# A nanobody against a bacterial ester cyclase, residue by residue

The target was an ester cyclase from a Chloroflexota bacterium, possibly a single domain of it: MDLFIRQLVDAWNSHDFDQITLLYDADYRGYDVALARPQQGIADLHYTLAVYWQAFPDLHFTAEQFVFDGEQLALFWRATGTHRGTFLHIPATGHTIEVHGAAHHRLRNRKIVQSLYVWDTAGLLRSLKLLPELST

The starting binder was a 118-residue nanobody: QVQLQESGGGLVQAGGSLRLSCAASGTTSSFIRMGWYRQAPGKEREFVATIFYLGNTNYADSVKGRFTISRDNAKNTVYLQMNSLKPEDTAVYYCAVSSSSIGPMRYWGQGTQVTVSS

Structure prediction before any mutation:
């Protein structure tokens, strides 16, 4: 597995602002389909991380597939966690989650300068028992 | 290098109030956790309060309802408002911060003395 990808996943799993910040450009812009406003700079990145880490203190990412040419990274991941804090006005439910998602990252000077996160928000809500299962 | 500077300690009568402040400098990093601990003479250091980046707080049972922790993220500063002080609150108060949401606190201040007289 590419060294940068391993470092990125390890940083996301560290729950540590400093580990994350080492991999992101000061001019970072982030877009997350679950959030209404884009992230501007490292301060907004930290705010977004705090939202997820507060809600899921054991949040853990596994890289499943990737395409990387050194400048752009498409990373497909699986995330697990336990809902132990408030998440976007949803009080802690105690339920476990398992969701899949993808991120596209653009790199500059070996740092992430732009990201788009697309992930299974409905699957998260089903795991929290806030939506019915759609199985056949 | 992260440096923590506590202020606001001193001598106060029982029932009185004090406000402690602790500013972090020497870094552009934010801290996901900030908190206060205290150590009375002859005792082990004990937890007082913590506050997370988004404002969630935890308190030791002995201070609940009397102490309020708060933070200003733009200033990398944490505060402790201490009301209804008791002689048992007499201690050196230490601020502590961490960039990690788990594990022990990474950085500690030098401490500020709080003395509550009868």
């Amino acid at each position: 597995m590419d060294l940068f990808i391993r470092q990125l996943v390890d940083a996301w799993n560290s729950h540590d602002f400093d580990q994350i910040t080492l991999l992101y450009d000061a001019d970072y812009r982030g877009y997350d389909v679950a959030l209404a406003r884009p992230q501007q700079g490292i301060a907004d990145l930290h705010y977004t991380l705090a939202v997820y880490w507060q809600a899921f203190p054991d949040l853990h990412f596994t890289a499943e597939q990737f395409v990387f040419d050194g400048e752009q990274l498409a990373l497909f991941w699986r995330a697990t966690g336990t809902h132990r804090g408030t998440f976007l006005h949803i009080p802690a439910t105690g339920h476990t989650i398992e969701v899949h998602g993808a991120a596209h990252h653009r790199l500059r000077n070996r740092k992430i300068v732009q990201s788009l996160y697309v992930w299974d928000t409905a699957g998260l809500l089903r795991s929290l028992k806030l939506l019915p299962e759609l199985s056949t | 290098q992260v440096q923590l500077q506590e202020s606001g300690g001193g001598l106060v009568q029982a029932g009185g109030s004090l406000r402690l402040s602790c500013a972090a400098s020497g870094t552009t990093s934010s801290f996901i956790r900030m908190g206060w601990y205290r150590q009375a003479p002859g005792k082990e250091r004990e937890f007082v309060a913590t506050i997370f980046y988004l404002g969630n707080t935890n308190y030791a049972d002995s201070v609940k309802g009397r102490f309020t922790i708060s933070r200003d993220n733009a200033k990398n500063t944490v505060y402790l408002q201490m009301n209804s002080l008791k002689p048992e609150d007499t201690a050196v108060y230490y601020c502590a911060v961490s960039s990690s949401s788990i594990g022990p606190m990474r950085y500690w201040g030098q401490g500020t003395q709080v003395t509550v007289s009868s």

The site combined a short target segment, H15 to D18, with a helical face carrying H46, Y47, A50, V51, W53 and Q54, and the loop residue P57 just beyond. The nanobody met it with CDR1 (S29, S30, I32), CDR2 (Y53, L54, N56) and CDR3 (S99 to S101), numbered sequentially along the chain rather than by an antibody scheme.

All structures and outcomes here are computed predictions, untested by experiment. A script chose the mutations, and each trial was built on and compared with the parent sequence, meaning the best design up to that point.

## CDR3 and the H15 to D18 segment

The first trial, S99H, was predicted to be severely damaging. The binder's S99 had hydrogen-bonded to the target's D16 and D18, while its backbone paired with that of F17. With histidine there, the nanobody could not be placed reliably. A serine hydroxyl can donate a hydrogen bond to a carboxylate very close to the main chain, a geometry that a bulky ring probably could not reproduce.

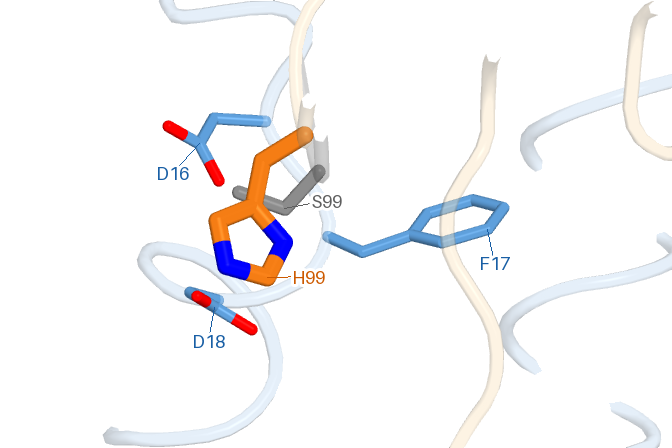
S99H near the target's D16, F17 and D18, with the variant laid onto the parent's pose, the old side chain in gray, the new one in orange and target residues in blue. Here and below, any dashes link polar atoms that lie close in one sampled model; the discussion ignores those that don't recur across predictions.

With S100G and S101V together, the nanobody was predicted to bind far worse. S100 had rested against the target's D16, whereas glycine only grazed H15 and D16. V101 kept the backbone hydrogen bond to H15 and added contact with H15 and W53. Glycine may have loosened the loop, or the branched valine may have strained it.

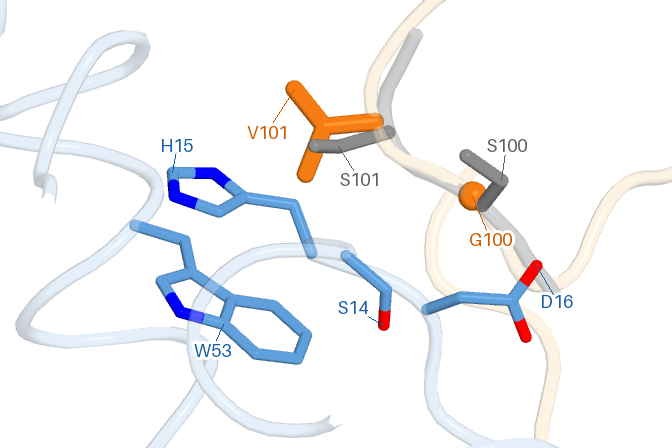
S100G and S101V beside the target's H15, D16 and W53.

Pairing I32W with S99Y was also predicted to be very damaging. I32, in CDR1, had lain against the target's F17 and W53, and S99 had bonded to the aspartates. No dependable complex emerged with large aromatics in their place. Crowding is a plausible cause at either position.

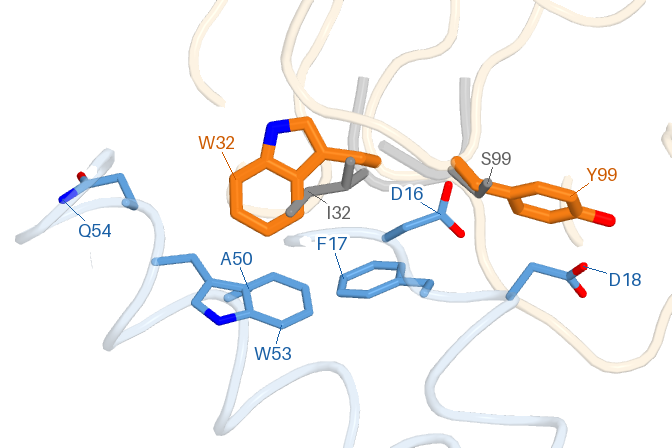
I32W and S99Y with the target's D16, F17, D18 and W53.

The variant carrying S99E and S101T was predicted to bind much worse, and its placement was again uncertain. Threonine could in principle have kept the backbone bond from position 101 to the target's H15. Glutamate, however, replaced a hydrogen-bond donor with a negative charge beside D16 and D18, making it the likelier culprit, though it was not tested alone.

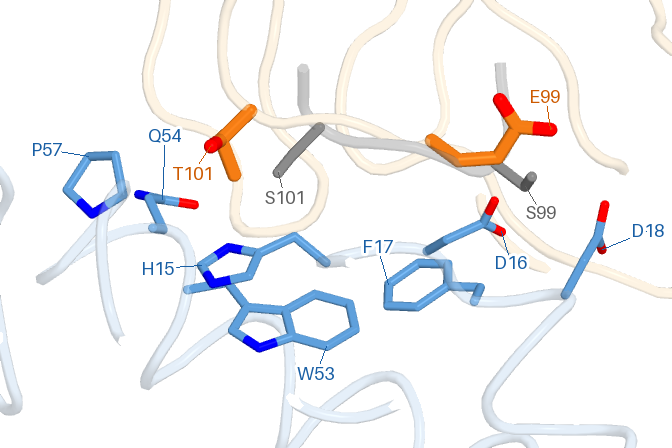
S99E and S101T near the target's H15 to D18 and W53.

## CDR2 beside Q54

N56D was predicted to be damaging. The binder's N56 had touched and hydrogen-bonded to the target's Q54. Aspartate stayed in contact, now bonding to Q54 through its backbone, and made new hydrogen bonds to the target's T86. S101 also gained one to H15. These contacts do not explain the decline, although moving a charged group out of water may have cost more than the new bonds repaid.

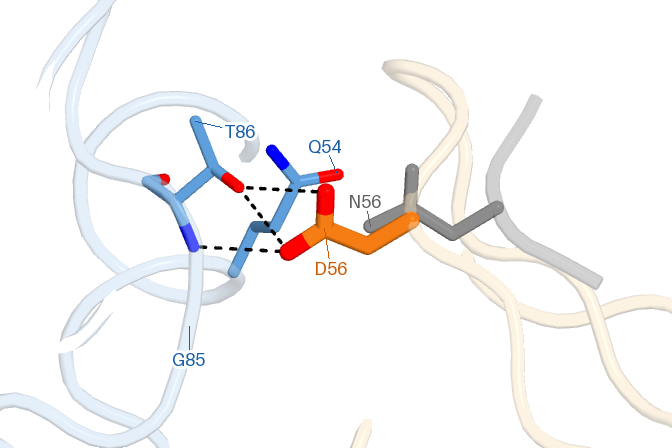
N56D with the target's Q54, G85 and T86.

## CDR3 beside D16

The combination of S100Y and S101P was predicted to be highly damaging and gave no trustworthy binding geometry. Tyrosine put a large ring where serine had sat against the target's D16. Proline stiffens the main chain and has no backbone NH, so it may have disrupted the pairing of position 101 with H15.

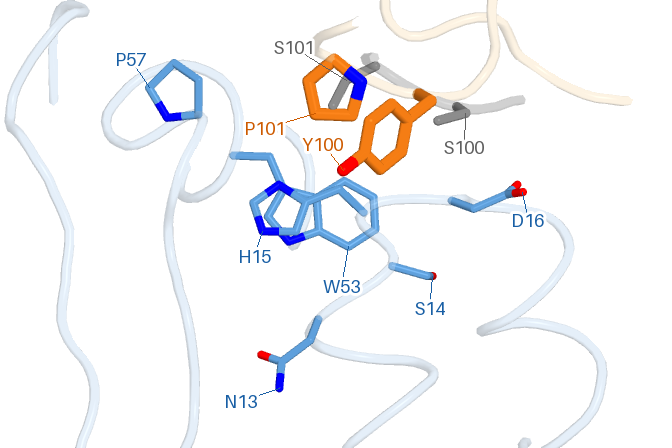
S100Y and S101P near the target's H15, D16 and W53.

S100A was predicted to be advantageous and became part of the parent sequence. Alanine lay against the target's D16 just as serine had, so the contacts alone do not account for the gain. The serine hydroxyl had made no hydrogen bond to the target, and removing it may have spared the cost of burying an unpaired polar group.

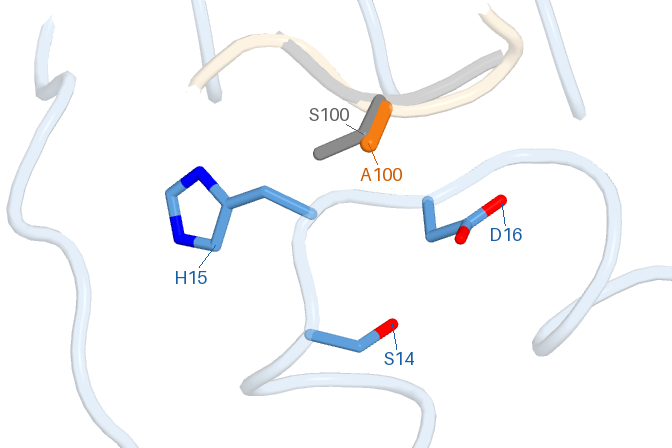
S100A beside the target's S14, H15 and D16.

## CDR2 and CDR1 around F17

Y53R was predicted to make the nanobody bind far worse. In the parent sequence, the binder's Y53 spanned the target's F17, Y47 and A50. Arginine retained only F17, and a new hydrogen bond from the binder's S30 to H46 did not compensate. A flexible, charged chain was probably a poor substitute for a flat ring on this largely nonpolar surface.

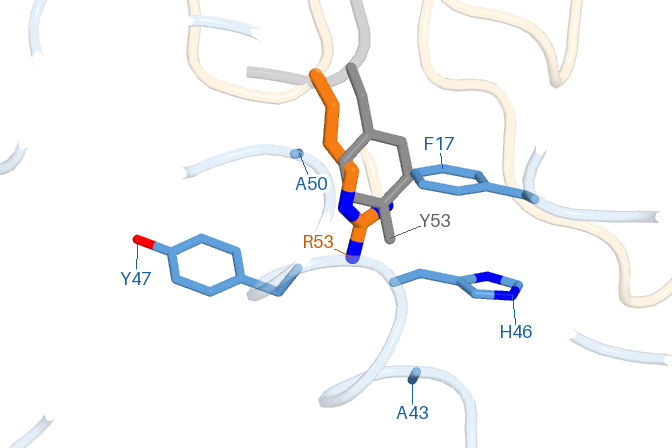
Y53R with the target's F17, H46, Y47 and A50.

Together, S30A and I32A were predicted to bind better, and both were carried forward. A30 kept serine's contact with the target's F17 and added H46, while A32 kept F17 but no longer reached W53. Elsewhere, the binder's Y53 traded Y47 for H46, I102 met H15, and F52 lost contact with A50 and Q54. Smaller side chains may have let the loops settle differently around F17, but this trial could not separate the two mutations.

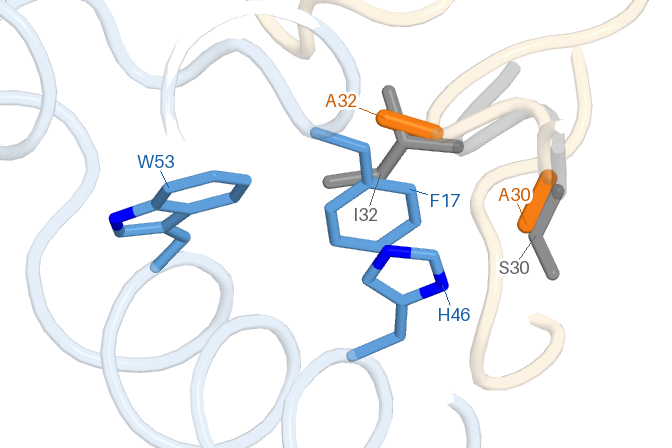
S30A and I32A near the target's F17, H46 and W53.

## The H15, W53 and P57 patch and the CDR1 edge

The triple mutation S29Y, S101R and I102H was predicted to be tolerated, with little net change, and the parent sequence stayed as it was. Y29 gave up serine's hydrogen bond to the target's D18 and lay against T21, I42 and H46. R101 kept the backbone bond to H15 and reached W53. H102 touched H15, as isoleucine had, and added contact with P57 and a hydrogen bond to its backbone. The binder's A30 and Y53 lost H46, while F52 and Y53 regained other helix contacts, so gains and losses may have cancelled.

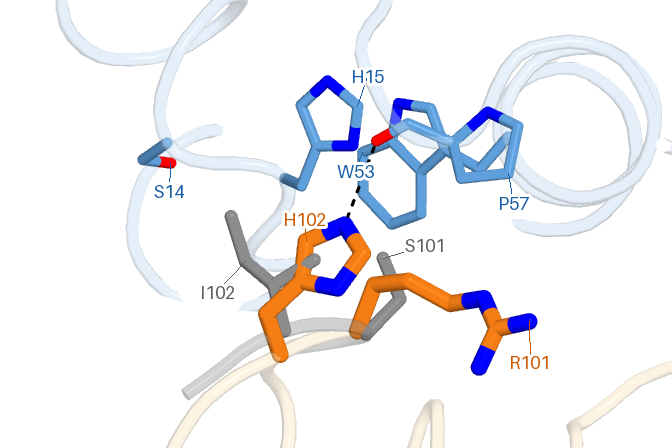
S101R and I102H with the target's H15, W53 and P57.

On its own, S101R was predicted to bind worse. Arginine preserved the backbone bond and rested against the target's H15 and W53, but the binder's I102 lost H15 and Y53 lost H46. The long side chain seemed to gain contacts at its neighbors' expense. This suggests that S29Y, I102H or both had offset its cost in the previous trial.

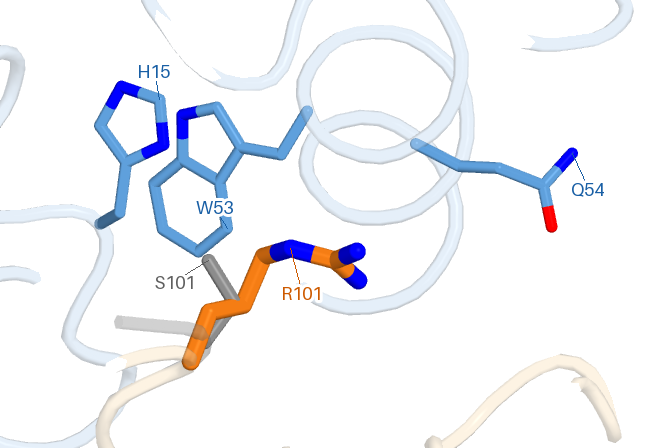
S101R beside the target's H15, W53 and Q54.

A30S, S101N and I102H were jointly predicted to be advantageous, and all entered the parent sequence. The restored S30 kept alanine's contacts with the target's F17 and H46 and added a hydrogen bond to H46. N101 held the backbone bond to H15 and reached W53, H102 took over isoleucine's contact with H15, and the binder's Y53 regained Y47. The gain may reflect new contacts made without sacrificing old ones, though no single mutation can be credited.

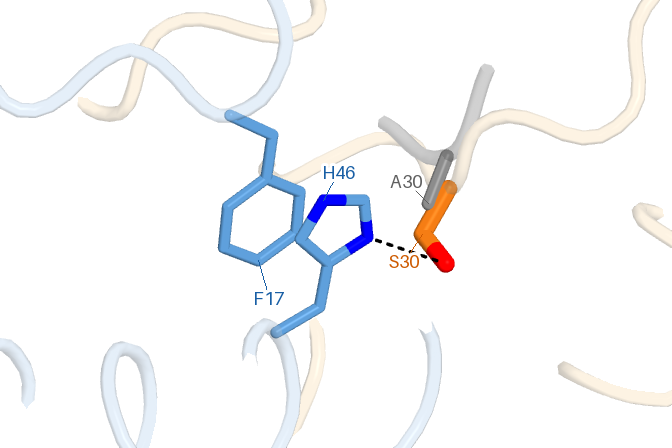
A30S with the target's F17 and H46.

## CDR3 from D18 to P57

S99N was predicted to be strongly damaging. Asparagine retained the backbone bond to the target's F17 and the hydrogen bond to D18, but lost the one to D16. Even a modestly larger polar side chain apparently could not bridge the aspartates as serine did.

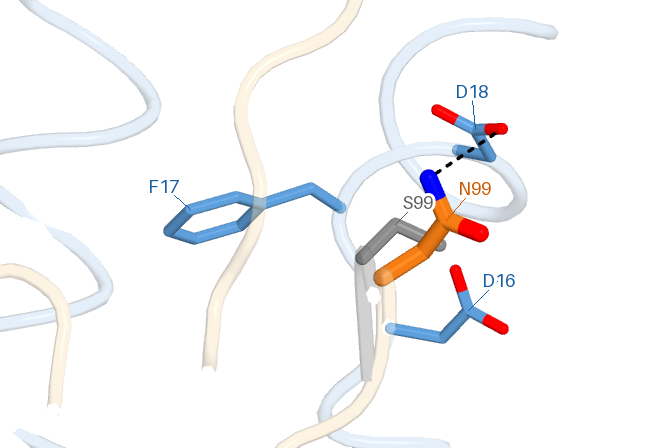
S99N beside the target's D16, F17 and D18.

N101L was predicted to be tolerated, making no real difference, and was not adopted. Leucine kept asparagine's backbone bond to the target's H15 and its contact with W53, and also leaned on H15 and P57. The binder's F52 regained A50 and Q54. This extra contact brought no predicted benefit, so the asparagine amide was evidently dispensable and a larger contact area no guarantee of improvement.

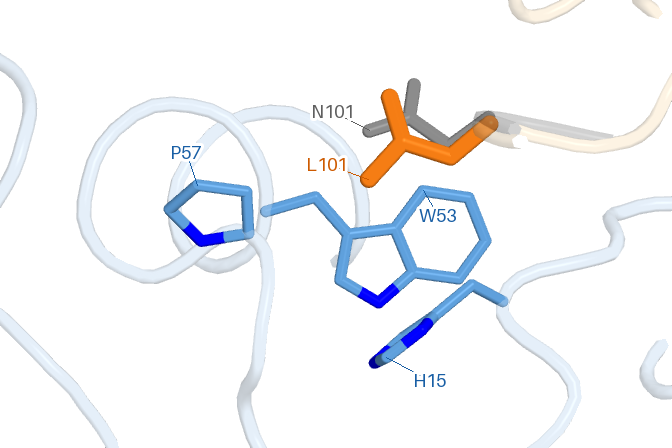
N101L with the target's H15, W53 and P57.

## The helical face and the neighboring loops

A variant with L54Y, N101L and H102Q was predicted to bind far worse. The binder's L54 had fitted against the target's Y47, A50, V51 and Q54, and tyrosine lost A50. L101 kept the backbone bond and W53 while adding Q54. Q102 gave up histidine's contact with H15 for a hydrogen bond to the P57 backbone. Since N101L alone had been tolerated, the trouble probably involved L54Y, H102Q or both.

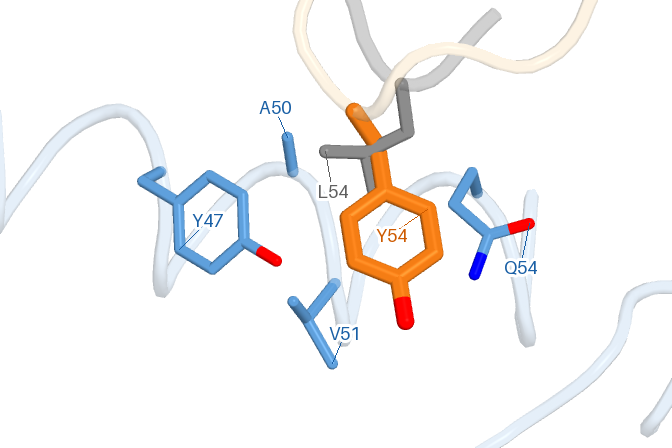
L54Y against the target's Y47, A50, V51 and Q54.

L54F with N56L was predicted to be damaging. Phenylalanine touched the same helix residues as leucine, but L56 could not replace asparagine's hydrogen bond to the target's Q54 and made no lasting contact. The binder's N101 also lost W53, while S99 gained contact with F17. The missing Q54 bond is a plausible cause, though the larger ring may have contributed.

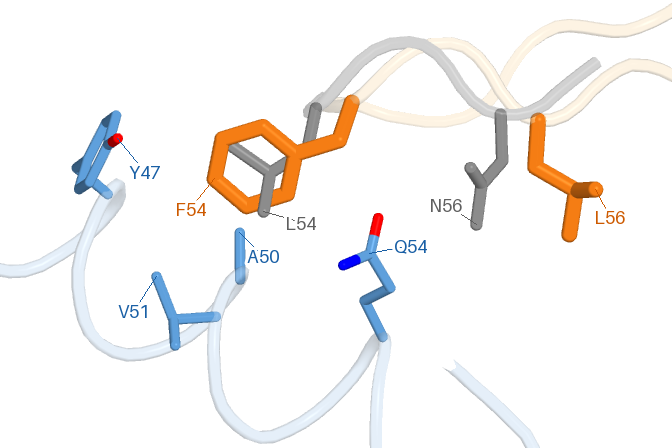
L54F and N56L near the target's Y47, A50, V51 and Q54.

Combining Y53M, L54R and S99D was predicted to be severely damaging. The nanobody adopted a different pose, in which M53 and D99 had no consistent contact with the target. R54 left the helix and ended up against the target's R84, one positive charge beside another. Disrupting the nonpolar CDR2 contacts and the serine bridge at once probably left too little to hold the original orientation.

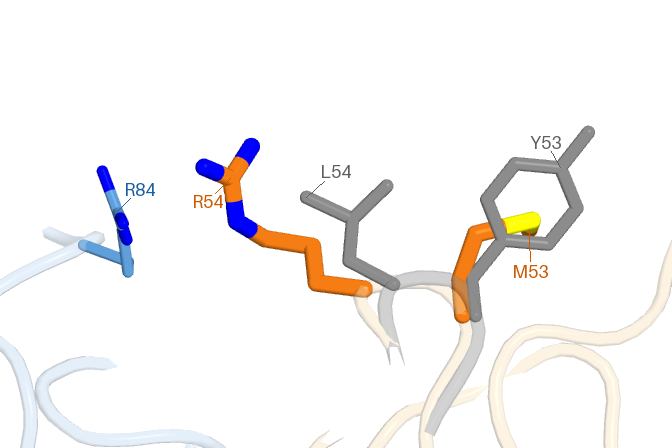
Y53M and L54R with the target's R84, the parent binder laid onto the new pose.

With S99W and H102S, the nanobody was predicted to bind much worse and could not be positioned with confidence. Serine removed the ring that had rested on the target's H15, and tryptophan probably could not fit where S99 had bonded to D16 and D18. H102S may have contributed, but the result matched every other replacement of S99.

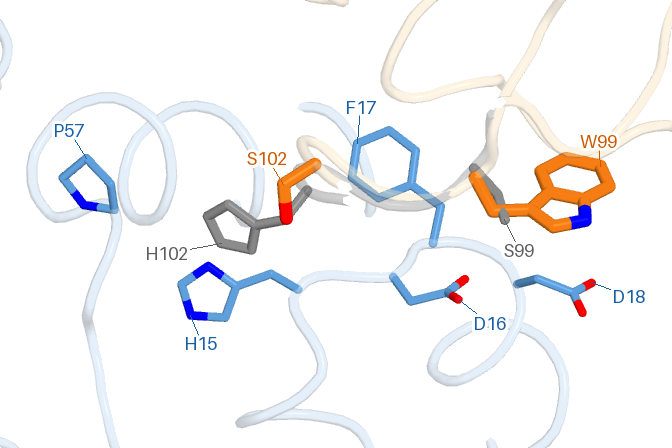
S99W and H102S near the target's H15 to D18 and P57.

## What this target wants from a binder

The best design overall carried I32A, S100A, S101N and I102H, with position 30 back at serine. It had a confidently modelled interface and was predicted to bind far better than the starting nanobody.

Its sequence was: QVQLQESGGGLVQAGGSLRLSCAASGTTSSFARMGWYRQAPGKEREFVATIFYLGNTNYADSVKGRFTISRDNAKNTVYLQMNSLKPEDTAVYYCAVSSANHGPMRYWGQGTQVTVSS

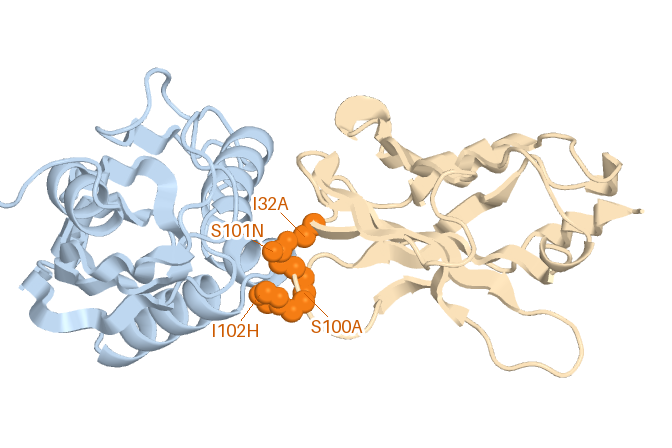
The whole final complex, with the target in pale blue, the binder in pale orange and side chains that differ from the start as orange spheres.

The predictions favor serine at binder position 99, bridging the target's D16 and D18, with the CDR3 backbone paired to F17 and H15. Next to it they favor alanine at 100. Position 101 appears more permissive, with asparagine and leucine comparable, and histidine at 102 supplies a ring against H15.

On the helical face, the predictions favor tyrosine at 53 spanning the target's F17, H46, Y47 and A50, leucine at 54 against Y47, A50, V51 and Q54, and a neutral asparagine at 56 bonding to Q54. In CDR1 they favor small residues around F17, with alanine at 32 and serine at 30 bonding to H46, although these were only tested alongside other changes. S29 bonds to D18 but appears replaceable.

The changes to avoid, by these predictions, are anything larger or acidic at 99, arginine at 53 or 101, and aspartate at 56. Bulky rings at 32, 54 and 100 are also suspect, though none was tried alone.